The binder covers a stretch of helices and loops on a HEPN domain-containing protein from Nitrososphaera. This surface offers a patch of leucine, isoleucine and valine side chains among charged residues, a loop bearing a phenylalanine, and a segment near the N-terminus.

The target's sequence is: MPFKYVDDGHRIGMIEDVMSHARQVFEQGLQLEAILLAHEYLEQKLNALHRKAYGPDTIHRRFKQLIDMFRSEGLLRAEDYAVLNEFNRLRNVNANQILDFSLTLRGAKKGDMIKAMDLAVESEQIISRLSQESGERPRKSRKKPRHG

The starting design, a three-helix minibinder of 63 residues, is: DDDEEEIEKLISQFKPILAVFGYSEEEIEEFVAIIRKAAKKSKNPKKTAKKYARKILRRIILR

Modelled complex:
């Protein structure tokens, strides 16, 4: 059955303060759901940076692709990359259960989710600094992005 | 039976994700109806329900 709705991040773009909302949801006990929301938000911010640096026709890319690209291009310090990468790893390890829809959705480790929430907050700060820095140092050579 | 119980477990996990992303109860039930309808028509209802839930989440949670 074809889906007649489109939501390429539109819905969360309507939330006034997504990180504040994610922290609130986390405190209410929906920890994995909060991390999923924070991750989508931060991925959207990373894609906005990518489009600003390389043009509005730039295709949306996944979180990992973007942080790897920014790191390889010298835009991310090693320690900042480590924070972003660990946040992404924790989200992916624990979110795979959603894509399997197994009995273990609520098996996400509480310690992992607490750490992921802390890293999400730190990741937002890193991305904000990256946004300021990339506006000052445009890139001249880059492969044409592809949707995927 | 077991398929119906598993499909309800899947739906119970699916709905909070959409709620957190800002979907209304009415919108969520429309997504759930898509999953249920597809499962009802299928020779393998549980597998089909999972497939459609994944398709919806991938369209909404940009992976």
């Amino acid at each position: 059955m074809p889906f007649k709705y489109v939501d390429d991040g539109h819905r969360i773009g309507m939330i006034e303060d997504v990180m504040s909302h994610a922290r609130q949801v986390f405190e209410q006990g929906l920890q994995l759901e909060a991390i999923l929301l924070a991750h989508e938000y931060l991925e959207q911010k990373l894609n906005a940076l990518h489009r600003k640096a390389y043009g509005p026709d730039t295709i949306h890319r996944r979180f990992k692709q973007l942080i790897d690209m920014f790191r390889s291009e010298g835009l991310l310090r090693a320690e900042d990359y480590a924070v972003l990468n660990e946040f992404n790893r924790l989200r992916n390890v624990n979110a795979n259960q959603i894509l399997d829809f197994s009995l273990t959705l609520r098996g996400a480790k509480k310690g992992d989710m607490i750490k992921a929430m802390d890293l999400a907050v730190e990741s937002e700060q890193i991305i904000s600094r990256l946004s300021q820095e990339s506006g000052e140092r445009p890139r001249k050579s880059r492969k044409k992005p592809r949707h995927g | 039976d077991d398929d119906e119980e598993e499909i309800e477990k899947l739906i119970s996990q699916f709905k909070p994700i959409l709620a957190v992303f800002g979907y209304s109860e009415e919108e969520i039930e429309e997504f759930v109806a898509i999953i249920r309808k597809a499962a009802k028509k299928s020779k393998n209802p549980k597998k089909t329900a999972k497939k459609y839930a994944r398709k919806i989440l991938r369209r909404i949670i940009l992976r």

All structures and binding outcomes here come from computation, and none has been measured. Each variant puts two mutations into the running best binder, which at first is the starting design.

Do Val20→Tyr and Lys50→Arg increase binding, decrease it, or leave it unchanged? Predicted binding decreases sharply. The binder's Val20 rests against the target's Val25, Glu33 and Leu37, its backbone hydrogen-bonding to target His21, while binder Lys50 meets target Asp100 and Phe101. The variant cannot be placed reliably. Tyrosine may be too bulky for the valine's niche, though neither mutation is tested alone.

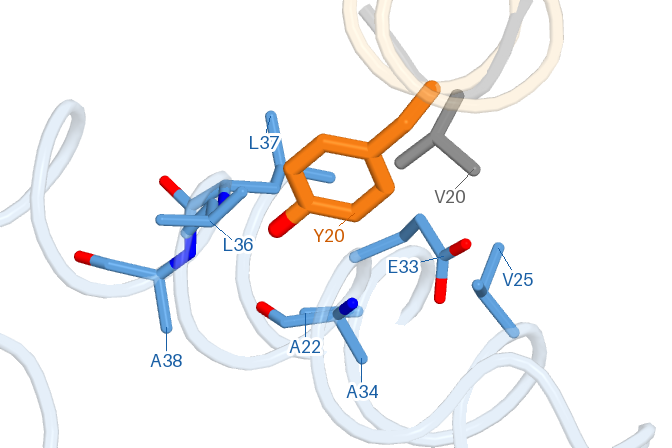
Val20→Tyr is overlaid on the earlier pose, with the old side chain gray, the new one orange, and target residues including Val25, Glu33 and Leu37 blue. Here and below, any dashes link polar atoms that lie close in one sampled model; only those that persist from model to model count as bonds in the text.

Is the variant with Tyr52→Leu and Arg54→Gln a better binder than the running best? Yes, it is predicted to be better, and both mutations carry forward. Binder position 52 has no lasting contact in either form. Gln54 keeps the arginine's contact with target Leu99, including the hydrogen bond to its backbone, and adds target Phe101. The binder's Leu57 also gains that leucine, while its Phe21 loses target Ile12 and Glu40. The shorter, neutral glutamine may let the third helix settle against the target's loop.

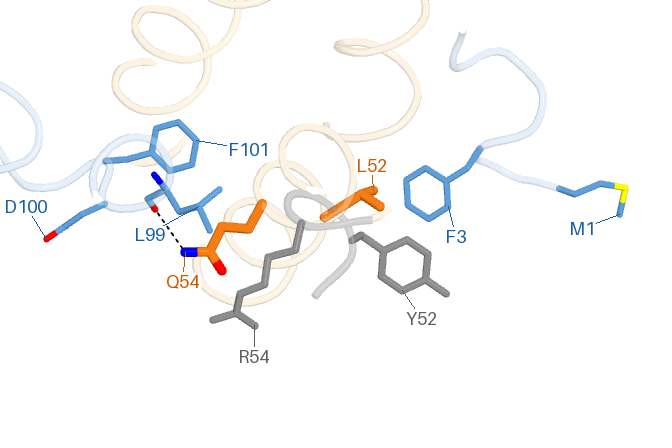
Arg54→Gln and Tyr52→Leu appear with target Phe3, Leu99, Asp100 and Phe101.

Does the variant with Leu10→Asn and Ile34→Glu bind more tightly than the running best? No, modelled binding is weaker. Asn10 still meets target Phe101, and binder position 34 only grazes the target's N-terminus either way. The binder's Phe21 regains its lost partners, but its Gln13 loses target Phe101 and its Leu62 loses target Ala95. A polar amide is probably a poorer neighbor than leucine for an aromatic ring.

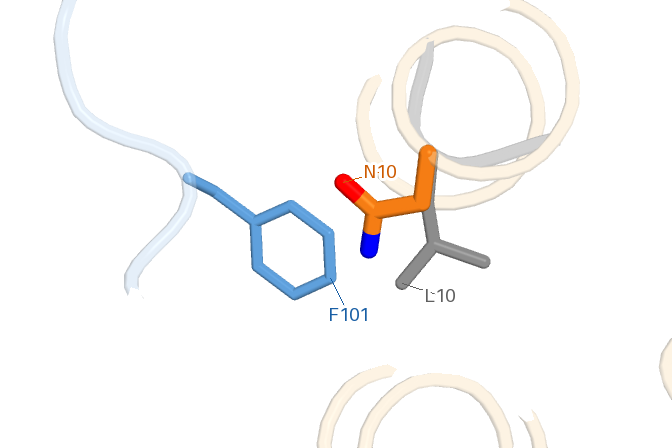
Leu10→Asn appears beside target Phe101, with the old binder overlaid on the new pose.

How do Phe14→Tyr and Ile17→Val change affinity? They are expected to lower it greatly. Tyr14 keeps the contact with target Phe101, but Val17 trades target Ile98 for Glu33, and binder Gln13 leaves the target's phenylalanine. The added hydroxyl or the lost hydrophobic contact could be responsible, although such modest changes hardly explain so large a drop.

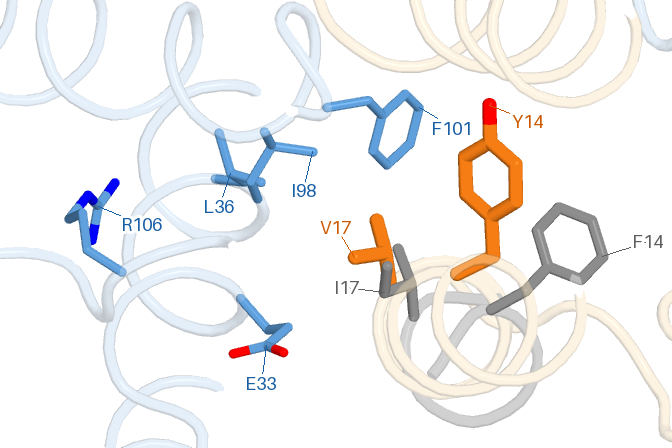
Ile17→Val and Phe14→Tyr are drawn with target Glu33, Leu36, Ile98 and Phe101.

Is binding increased, decreased or unchanged by Ile17→Thr and Ile61→Val? It is predicted to increase, and this variant becomes the running best. Thr17 holds on to target Ile98 and adds Glu33. Val61 stays against target Leu36 but loses a backbone hydrogen bond to target Arg91, and the binder's Arg63 gains a salt bridge with target Asp8. Threonine's methyl and hydroxyl plausibly suit a spot between a greasy and a charged residue, but the credit belongs to the pair.

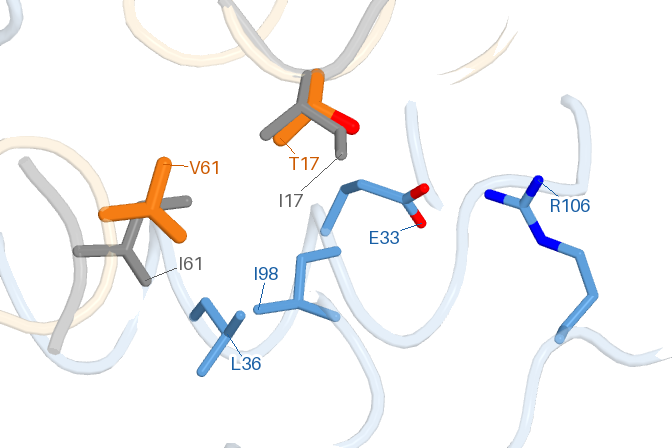
Ile17→Thr and Ile61→Val are drawn with target Glu33, Leu36 and Ile98.

Do Gln13→Met and Gly22→Asp make a better binder? No, the prediction is a far poorer one. In the running best, Gln13 lies against target Phe101, and Gly22, in the loop after the first helix, brushes target Arg11 and Ile15. The variant has no convincing bound arrangement. Perhaps that loop needs backbone angles that glycine adopts most easily.

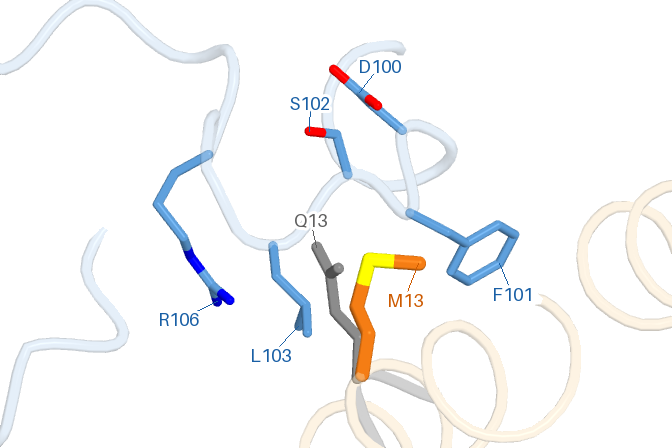
Gln13→Met is overlaid on the earlier pose near target Phe101, Ser102 and Leu103.

Is binding tighter with Leu10→Arg and Glu27→Leu? No, it is computed to be much weaker. Arg10 only skims target Phe101 and Ser102. Leu27, in the second helix, still meets target Tyr5 but cannot form the glutamate's salt bridge with target Arg11, and the bridge from binder Arg63 to target Asp8 also disappears. Losing both hydrophobic packing and charge pairing likely accounts for the fall.

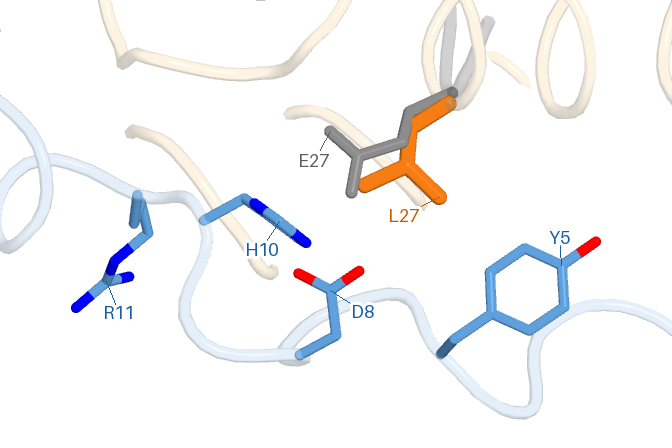
Glu27→Leu is shown with target Tyr5, Asp8 and Arg11.

What do Gly22→Val and Tyr23→Val do to affinity? They lower predicted affinity steeply. The binder's Tyr23 lies against target Tyr5 and Arg11 and hydrogen-bonds to the former's backbone, whereas the variant finds no dependable position. Valine has neither tyrosine's reach nor its hydroxyl, and two branched residues in a row may strain the loop.

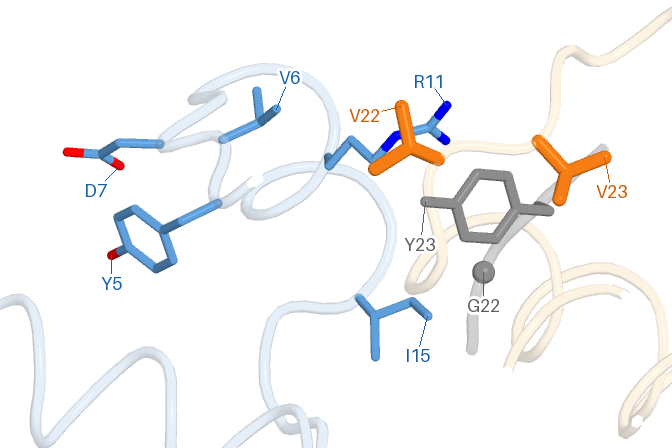
Tyr23→Val and Gly22→Val are shown with target Tyr5, Asp7, Arg11 and Ile15.

Does binding rise, fall or hold steady with Gln13→Lys and Lys50→Glu? Predicted binding is about unchanged, so the running best stays. Lys13 meets target Phe101 as the glutamine does, Glu50 largely withdraws from that ring, and binder Arg63 loses its salt bridge with target Asp8. Unless the mutations offset each other, neither the Lys50 contact nor that bridge seems essential.

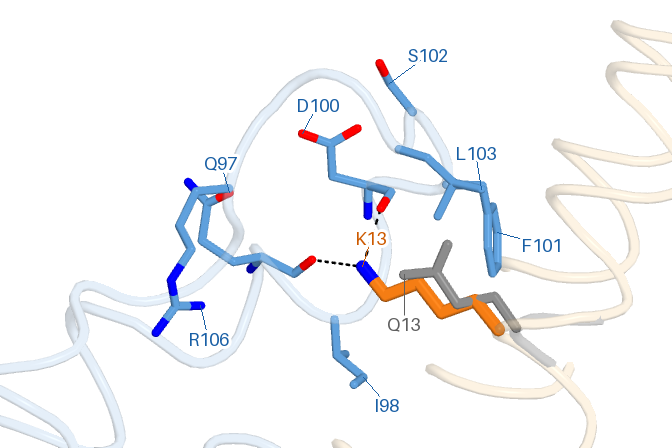
Gln13→Lys appears with target Ile98, Asp100, Phe101 and Arg106.

Is the version with Phe21→His and Glu27→Ile the better binder? No, it is modelled as much poorer. The binder's Phe21 covers target Leu36 and Leu37, and its Glu27 pairs with target Arg11. With both replaced, no trustworthy complex emerges. Histidine is probably too polar for the two leucines, and isoleucine offers the arginine no charge.

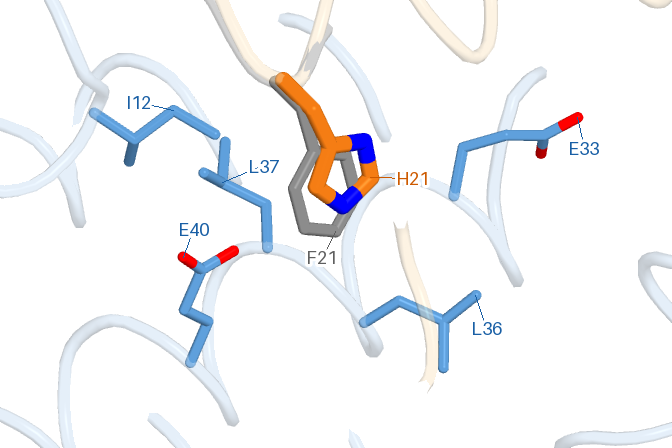
Phe21→His appears with target Ile12, Leu36, Leu37 and Glu40.

Does the variant with Leu10→Phe and Phe14→Tyr hold the target more tightly? No, predicted binding is far weaker. Binder Leu10 sits against target Phe101, which binder Phe14 now only brushes, and the variant's placement is uncertain. Larger side chains may crowd this face of the first helix. Tyr14 has now featured in two large losses, though never alone.

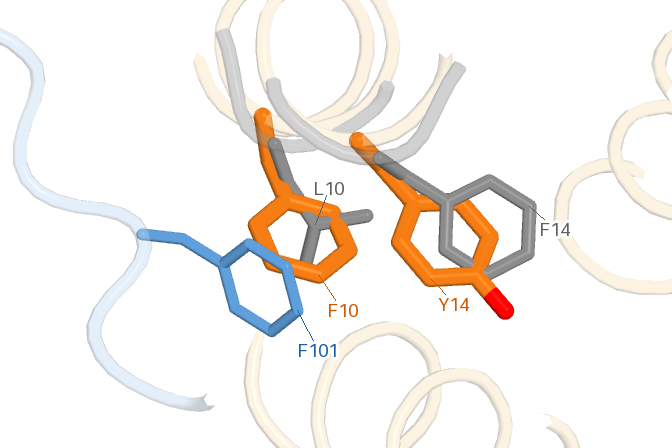
Leu10→Phe and Phe14→Tyr are overlaid on the earlier pose beside target Phe101.

How does affinity respond to Phe31→Met and Gln54→Val? It is expected to drop a long way. Met31 gives up the phenylalanine's contact with target Val6. Val54 loses target Leu99 and Phe101 and merely grazes Glu33, as the binder shifts and its Arg63 parts from target Asp8. Unlike arginine or glutamine, valine has no side-chain donor for the target's backbone, which may leave the third helix unanchored.

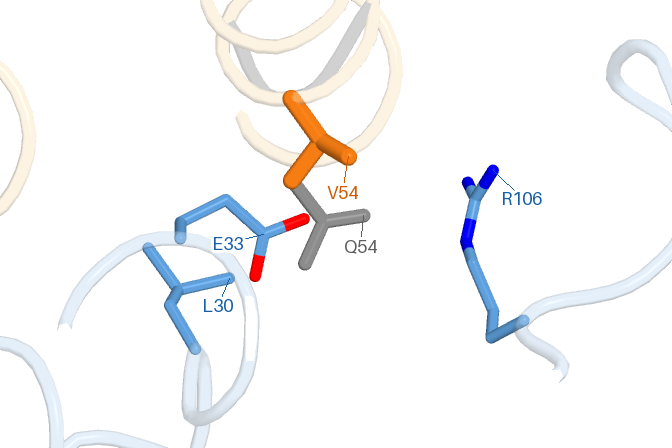
Gln54→Val is shown with target Leu30, Glu33 and Arg106, the old binder overlaid on the new pose.

Do Gln13→Met and Leu62→Glu strengthen binding, weaken it, or make no difference? They weaken computed binding severely. Binder Gln13 touches target Phe101, while binder Leu62 nestles among target Leu36, Ala95, Ile98 and Leu99. The variant settles into no clear position. Burying a carboxylate in that hydrophobic hollow is the likelier problem, although the methionine may contribute.

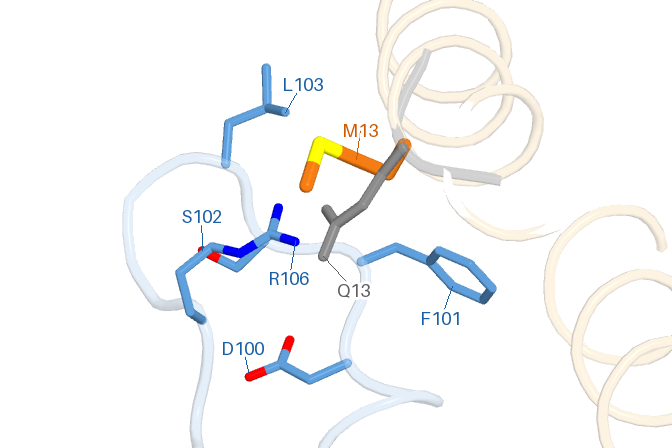
Gln13→Met is overlaid on the earlier pose with target Asp100, Phe101 and Leu103.

Would Val20→Arg and Gly22→Asp give a better binder than the running best? No, they are predicted to give a far poorer one. No reliable complex shows what replaces the valine's contacts with target Val25, Glu33 and Leu37. Arginine, like tyrosine, may be too large there, even with a glutamate nearby, and the binder's loop again loses its glycine.

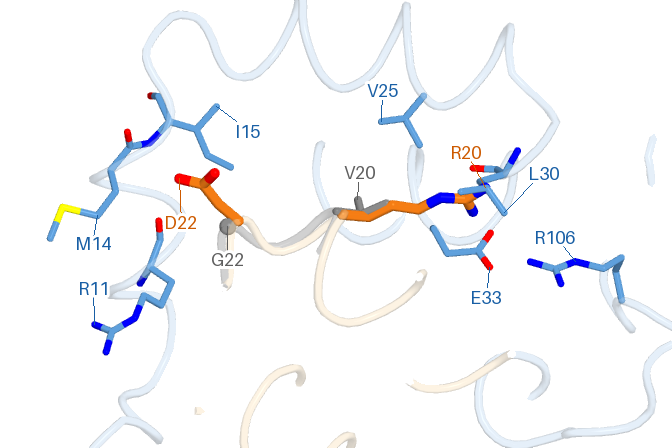
Val20→Arg and Gly22→Asp are overlaid on the earlier pose with target Arg11, Ile15, Val25 and Glu33.

Do Glu27→Lys and Ala53→Gly tighten binding? No, modelled binding is much weaker. The running best pairs Glu27 with target Arg11 and sets Ala53 against target Phe101, while the variant has no well-defined fit. Lysine would be expected to repel the arginine, and glycine removes a contacting methyl group and may loosen the helix.

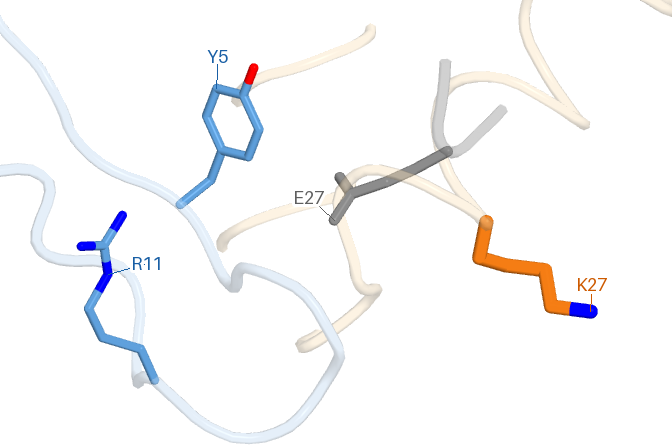
Glu27→Lys is drawn with target Tyr5 and Arg11.

How do Ser12→Trp and Leu57→Met affect affinity? Predicted affinity falls sharply. Binder Ser12 has no consistent target contact, whereas binder Leu57 presses on target Leu99 and Phe101. Flexible methionine may fill that space less well, or tryptophan may intrude, but with the variant's position unresolved the contacts cannot say.

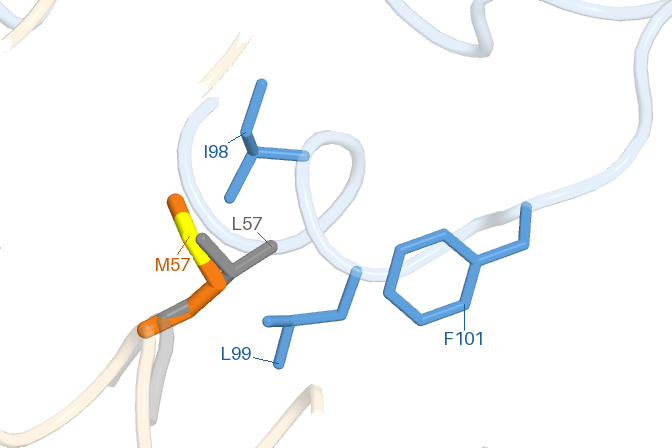
Leu57→Met is overlaid on the earlier pose with target Ile98, Leu99 and Phe101.

The overall best design carries Ile17→Thr, Tyr52→Leu, Arg54→Gln and Ile61→Val. It is predicted to bind far better than the start, with a confidently modelled interface.

Its sequence is: DDDEEEIEKLISQFKPTLAVFGYSEEEIEEFVAIIRKAAKKSKNPKKTAKKLAQKILRRIVLR

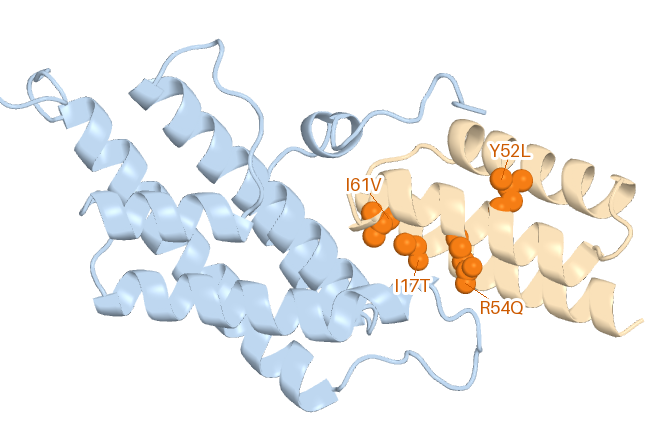
The whole final complex shows the target in pale blue and the binder in pale orange, with side chains that differ from the start as orange spheres.

What, then, does this target want? Since mutations come in pairs, preferences at single positions are inferences. The predictions favor hydrophobic cover, with the binder's Leu10, Ala53 and Leu57 around target Phe101, and its compact Val20, aromatic Phe21, Val61 and Leu62 over the patch around target Leu36 and Leu37. They also favor well-placed polar groups on the binder: threonine at 17 between target Glu33 and Ile98, a hydrogen-bond donor such as glutamine at 54 for the backbone of target Leu99, and tyrosine at 23 and glutamate at 27 facing target Tyr5 and Arg11. They disfavor bulk at binder position 20, polar or oversized replacements at 10, tyrosine at 14, polarity at 21 or 62, giving up the loop's glycine at 22, and removing the negative charge at 27.